Shaping a minibinder against a DUF7716 protein

The target is a DUF7716 domain-containing protein from Pseudomonas xanthosomatis, possibly a single domain of the full protein. Its binding site is formed mostly by helices and loops, with many acidic side chains and several aromatic ones.

Target sequence: MPEFTRISLREALTNVETLDGDHSLYLPQNIALWTAHCLAIVEDPDAFEDYDAWDNPCEMAAIGYRYVLQCDDLISISEHLRETHPAPTYEQLFEAFIFYFENDAFI

Starting binder, 86 residues: NVKFTLNVTQPKKDGGLFTFTAELEVDFEKNSRNELIQQILAFKKEAIAETEKQLKDDPKTFRKVKRKIEKQIAGMKRFVNRHFLQ

Modelled complex:
């Protein structure tokens, strides 16, 4: 059984400063499951040997997870949001995160 | 005009060093935020395609280079957004 660092999506988005920016965020392939309590996997992408055609580690695909963003992206999303919202709520962080994921741009 | 620069250096498995540089010049006065973001995204796509071509026989190095390109592109997107927040 692979042992990966798991944290809730809420923890990942609200505590981005604790993340290694060179690590990647993995979430369930079904975006409807990306709730605050959803368990995200944070892992060094170089720990994976085999990747599929969608740039997902095969080990992640095997458990129904996908690559979402680099943790450096999460840090940048938080930094950008905090320029206008110094104490953002989780809901604001999640909105900014989804916007970035869908648009490849900051909100 | 503002000039954005990609500068990527990545050790290869064969002991050599891969380097890639590219530039994008943009005009903040003639373009909207969305137009600038689209220019940056096209630049990203072209840079990834060119590095993929150069590294077609070394996919592990390409994956690392792609991540570095993505990080630098994110900085460019951040710079554009900060300009229009004023």
């Amino acid at each position: 059984m692979p042992e990966f660092t798991r944290i809730s999506l809420r923890e990942a988005l609200t505590n981005v400063e604790t993340l290694d920016g060179d690590h990647s965020l993995y979430l369930p392939q079904n975006i409807a499951l990306w709730t605050a309590h959803c368990l995200a996997i944070v892992e060094d992408p170089d720990a994976f040997e085999d990747y599929d055609a969608w740039d997902n580690p095969c080990e992640m695909a095997a458990i129904g997870y996908r690559y979402v963003l680099q943790c450096d992206d999460l840090i940048s999303i938080s930094e950008h949001l905090r320029e206008t919202h110094p104490a953002p709520t989780y809901e604001q962080l999640f909105e900014a995160f989804i916007f970035y994921f869908e648009n490849d741009a900051f909100i | 005009n503002v000039k954005f620069t990609l500068n990527v250096t990545q050790p290869k498995k064969d002991g050599g060093l891969f380097t890639f540089t590219a530039e994008l010049e943009v005009d903040f006065e003639k373009n909207s935020r969305n137009e600038l973001i689209q220019q940056i995204l096209a630049f990203k796509k072209e840079a990834i395609a060119e590095t993929e071509k150069q590294l077609k026989d070394d996919p592990k190095t390409f994956r690392k280079v792609k991540r570095k390109i993505e990080k630098q592109i994110a900085g460019m997107k951040r710079f554009v957004n900060r300009h229009f927040l004023q």

The binder meets the site mainly through its second helix, with help from the first. Every structure and binding effect described here is computed rather than measured. Each round mutates the reference, meaning the best design so far, and residues belong to the binder unless marked as the target's.

Round 1 makes Arg82→Asn in the second helix, where arginine forms a salt bridge with target Glu83. Would predicted binding be worse or better? Neither, so the starting design stays. Asparagine only grazes the glutamate, suggesting that this bridge adds little.

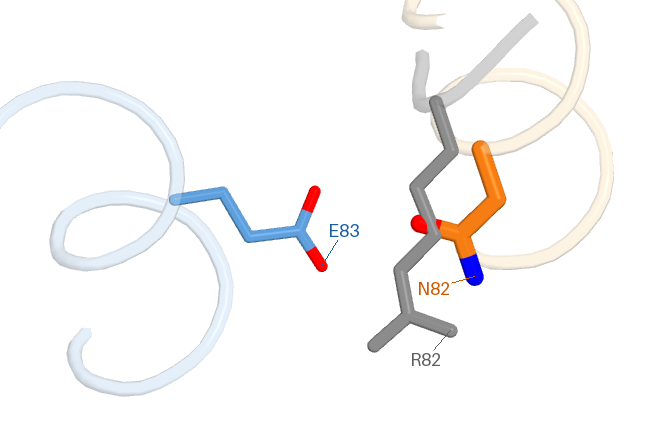
Arg82→Asn beside target Glu83, with the old side chain gray, the new one orange and the target's residues blue. In every panel, a dashed line is a polar contact in that particular model; the text counts only contacts that most of the models share.

Round 2 tries Asn81→Tyr next door, where asparagine rests against target His80 and Phe106. Is the variant predicted to outperform the reference? Yes, and it becomes the new reference. Tyrosine keeps those neighbors and adds a hydrogen bond to the backbone of target Phe106, a plausible source of the gain. Arg78 also settles against target Ser76.

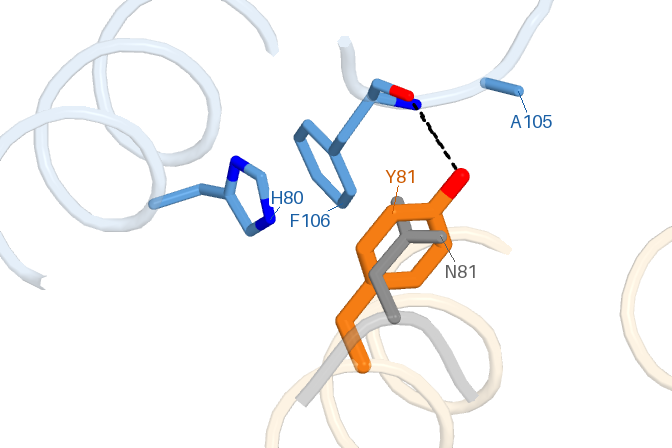
Asn81→Tyr with target His80, Ala105 and Phe106.

Round 3 combines Glu70→Lys + Tyr81→Leu, replacing that tyrosine and a second-helix glutamate hydrogen-bonded to target Gln70. What happens to the modelled strength of the complex? It falls. Lys70 hardly reaches the target, while Leu81 keeps the packing but loses the backbone bond. Arg67 and Arg78 lose contacts too, and this round alone cannot divide the blame.

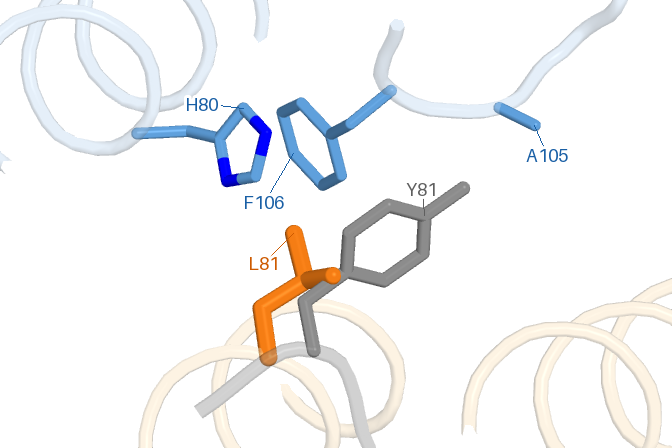
Tyr81→Leu with target His80, Ala105 and Phe106.

Round 4 makes Lys44→Trp in the first helix, where lysine pairs with target Asp104. Would predicted binding be worse or better? Far worse. Tryptophan touches the aspartate but cannot balance its charge, and Lys77 loses its own salt bridge there. Positive charge near target Asp104 appears important.

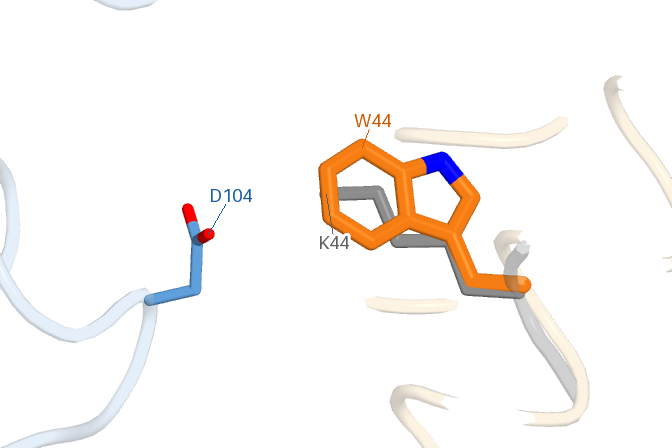
Lys44→Trp beside target Asp104.

Round 5 tests Tyr81→Leu alone, at the contact with target His80 and Phe106. Is the variant expected to beat the reference? No, it falls far short. Leucine packs against both but has no hydroxyl for the backbone bond, which may help position the helix. Consistent with a shift, Arg67 changes partners and Glu70 loses its bond to target Gln70.

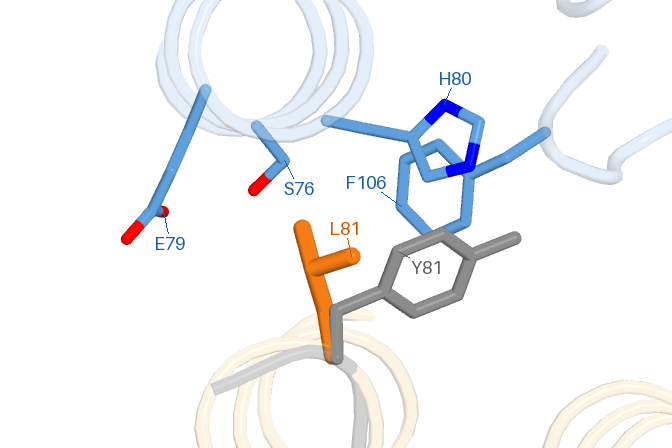
Tyr81→Leu with target Ser76, Glu79, His80 and Phe106, the old binder overlaid on the new pose.

Round 6 pairs Lys77→His + Arg82→His in the second helix. Lys77 hydrogen-bonds to target Tyr100 and engages both the backbone and the charge of target Asp104, while Arg82 now only brushes target Glu79 and Glu83. What do the mutations do to the complex's predicted strength? They weaken it greatly, leaving no reliable binding arrangement. Since position 82 tolerated an earlier change, losing Lys77 is the likelier cause.

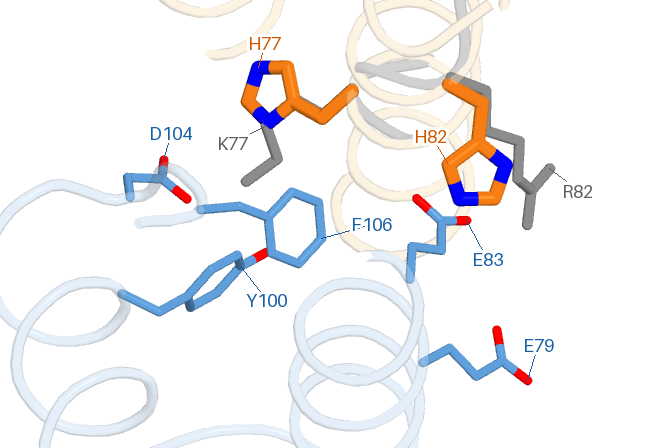
Lys77→His + Arg82→His overlaid on the earlier pose, with target Glu79, Glu83, Tyr100, Asp104 and Phe106.

Round 7 tries Lys77→Val at the same contact with target Tyr100 and Asp104. Would computed binding be worse or better? Much worse, and the binder cannot be placed with confidence. Short, nonpolar valine presumably supplies neither the reach nor the charge of lysine.

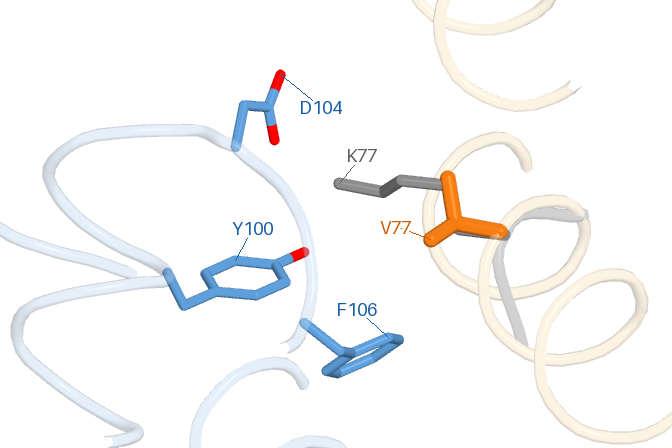
Lys77→Val overlaid on the earlier pose, with target Tyr100, Asp104 and Phe106.

Round 8 makes Tyr81→Ile, where the ring lies against target His80 and Phe106. Does the variant outperform the reference in prediction? No, it does far worse, and its position on the target is uncertain. Like leucine, isoleucine has no side-chain hydrogen bond to offer, suggesting that greasy contact alone is insufficient here.

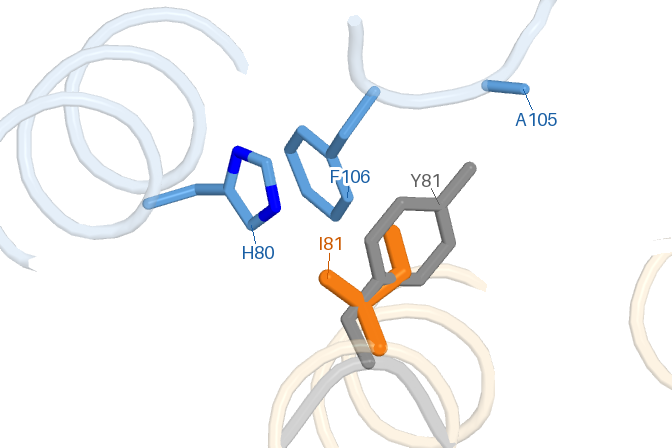
Tyr81→Ile overlaid on the earlier pose, with target His80, Ala105 and Phe106.

Round 9 introduces Lys71→Glu in the second helix, where lysine forms a salt bridge with target Asp22. What does this do to the modelled complex? It weakens it. Glutamate sits close to that aspartate, probably turning attraction into repulsion.

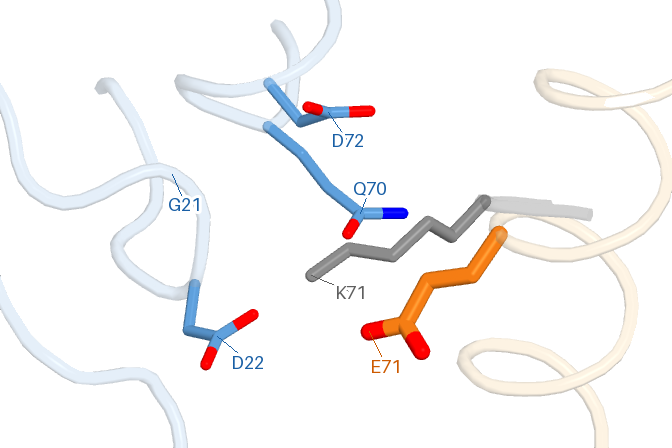
Lys71→Glu with target Gly21, Asp22, Gln70 and Asp72.

Round 10 makes Leu41→His in the first helix, where leucine leans on target Asp104. Would predicted binding be worse or better? Far worse. Histidine adds hydrogen bonds to that aspartate, but Lys77 loses its bond to target Tyr100, and Arg67 and Glu70 lose theirs to target Gln70. The local gain seems to come at the expense of the wider fit.

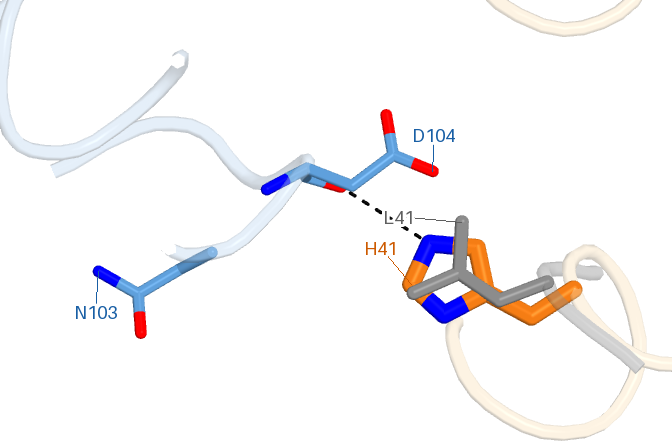
Leu41→His with target Asn103 and Asp104.

Round 11 combines Ala74→Leu + Arg78→Phe in the second helix. Alanine scarcely reaches target Asp73 and Tyr100, while arginine pairs with target Asp72, hydrogen-bonds to target Ser76 and lies against target Phe106. Is the variant predicted to outperform the reference? Yes, by a wide margin, and both mutations carry forward alongside Tyr81.

Leu74 now nestles against target Asp72 and Ser76, and Phe78 against target Glu79, His80 and Phe106. Lys71 takes over the salt bridge to target Asp72, Lys77 packs against target Tyr100, and Arg82 pairs again with target Glu83. Fuller nonpolar packing probably explains the gain, though neither mutation can be credited separately.

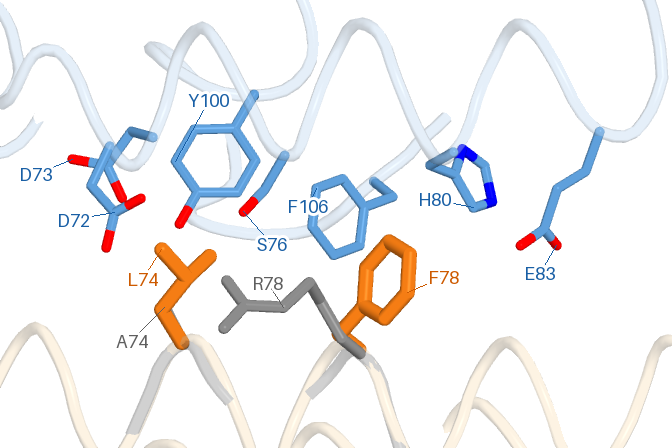
Ala74→Leu + Arg78→Phe with target Asp72, Ser76, His80, Phe106 and nearby residues.

Round 12 tries Phe78→Leu + Tyr81→His, replacing rings that both touch target His80 and Phe106. What happens to the complex's computed strength? Nothing notable, so the reference stays. Leu78 contacts target Ser76 and Phe106, and His81 keeps its packing while hydrogen-bonding to target His80, though Arg82 loses its bridge. The pair seems to preserve nonpolar contact at 78 and polar contact at 81.

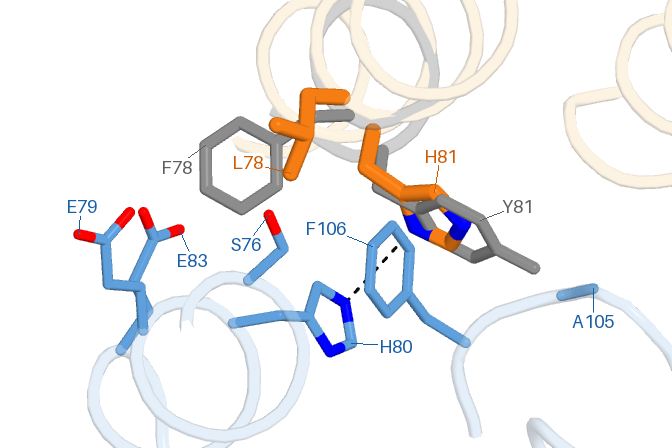
Phe78→Leu + Tyr81→His with target Ser76, Glu79, His80, Glu83, Ala105 and Phe106.

Round 13 makes Lys53→Glu at a first-helix position with no lasting target contact. Would predicted binding be worse or better? Neither, and the mutation is set aside. Glutamate also stays clear of the target, which likely explains why charge reversal is tolerated here.

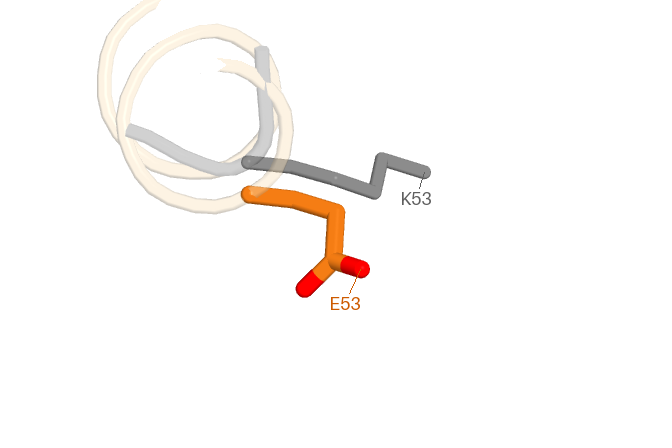
Lys53→Glu, with no target residue near enough to draw.

Round 14 pairs Arg63→Trp + Lys77→Arg in the second helix. Arg63 rests on target Tyr51 and Asp55, and Lys77 holds target Tyr100 and Asp104. Is the variant expected to beat the reference? No, it does far worse, with no dependable placement. Arginine keeps the charge, so lysine's shape may matter at 77, but the tryptophan could equally be responsible.

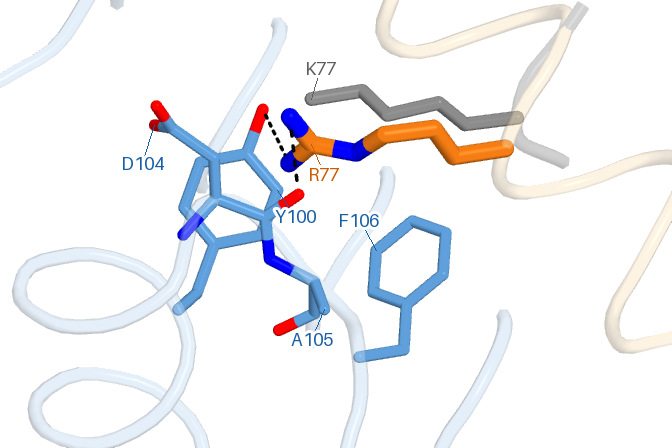
Lys77→Arg with target Tyr100, Asp104, Ala105 and Phe106.

Round 15 introduces Leu41→Pro at the contact with target Asp104. What does this do to the modelled complex? It weakens it sharply. Proline still touches the aspartate and Lys77 gains contact with target Phe106, so the contacts do not explain the drop. Proline lacks a backbone amide hydrogen and may disturb the first helix.

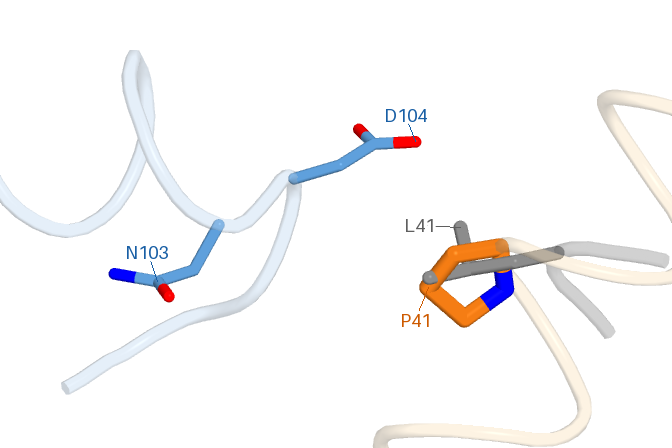
Leu41→Pro with target Asn103 and Asp104.

Round 16 makes Phe28→Leu at a loop position without steady target contact. Would computed binding be worse or better? Neither, so the reference is unchanged. Leucine does not engage the target either, suggesting that this swap matters little to the interface.

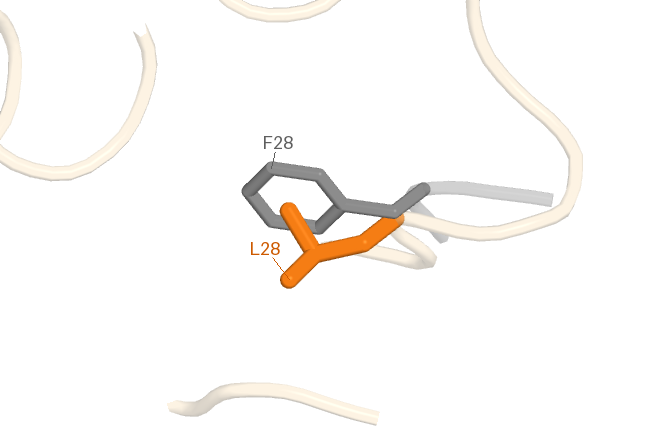
Phe28→Leu, with no target residue close enough to show.

Round 17 tries Lys77→Glu, again at the contact with target Tyr100 and Asp104. Is the variant predicted to outperform the reference? No, it falls far behind and yields no trustworthy arrangement. Glutamate cannot replace lysine as a hydrogen-bond donor and would probably repel the aspartate.

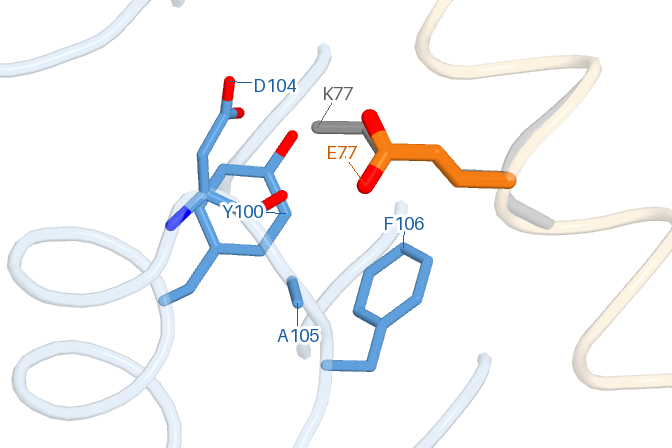
Lys77→Glu overlaid on the earlier pose, with target Tyr100, Asp104, Ala105 and Phe106.

Round 18 combines Lys64→Leu + Leu85→Met in the second helix. Lys64 skims target Asp46, and Leu85 rests on target Glu83. What happens to the complex's predicted strength? It falls. The new side chains make much the same contacts, but Arg67 leaves target Pro45 and Asp46 for target Asp55 and Tyr67. That shift may contribute, although neither mutation is isolated as its cause.

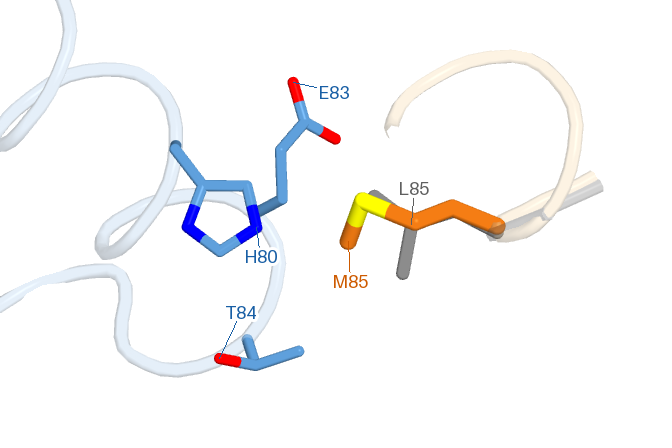
Leu85→Met with target His80, Glu83 and Thr84.

Round 19 makes Tyr81→Ser, where tyrosine packs against target His80 and Phe106 and bonds to the latter's backbone. Would predicted binding be worse or better? Better, and this becomes the reference. Serine hydrogen-bonds to target His80 and still touches target Phe106, while first-helix Arg33 gains bonds to the backbone of target Phe106 and Ile107. The smaller side chain may keep a polar contact while making room for that arginine.

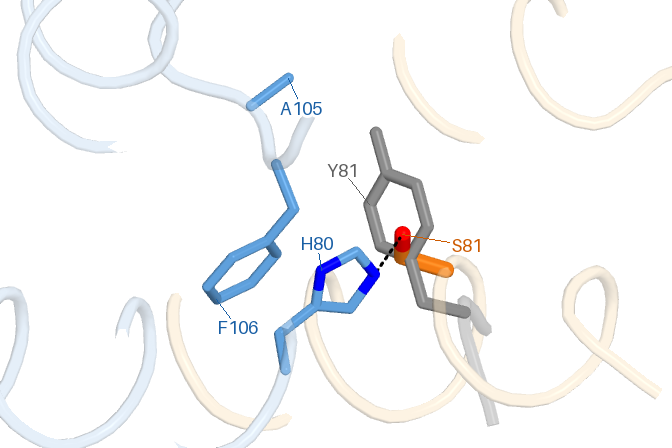
Tyr81→Ser with target His80, Ala105 and Phe106.

The best design therefore carries Ala74→Leu + Arg78→Phe + Asn81→Ser. It is predicted to bind far better than the start, with a confidently modelled interface.

Final sequence: NVKFTLNVTQPKKDGGLFTFTAELEVDFEKNSRNELIQQILAFKKEAIAETEKQLKDDPKTFRKVKRKIEKQILGMKFFVSRHFLQ

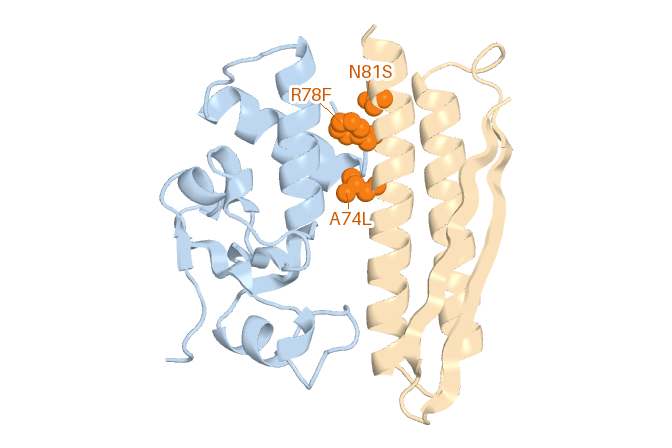
The whole final complex, with the target pale blue, the binder pale orange and side chains that differ from the start as orange spheres.

For this target, the predictions favor a nonpolar patch flanked by well-placed positive charges. Leu74 and Phe78 together cover the surface around target Ser76 and Phe106, and leucine also serves at 78 when paired with His81. Lys77 is worth keeping for target Tyr100 and Asp104, as are Lys44 and Leu41 beside that aspartate and Lys71 for target Asp22 and Asp72. Position 81 favors a side chain that actually forms a hydrogen bond with the target, with serine doing best, possibly by giving Arg33 access.

The predictions disfavor replacing Lys77, and they argue against leucine or isoleucine at 81, glutamate at 71, tryptophan at 44, and histidine or proline at 41. Positions 28, 53 and 82 appear more forgiving, at least for the single mutations tried.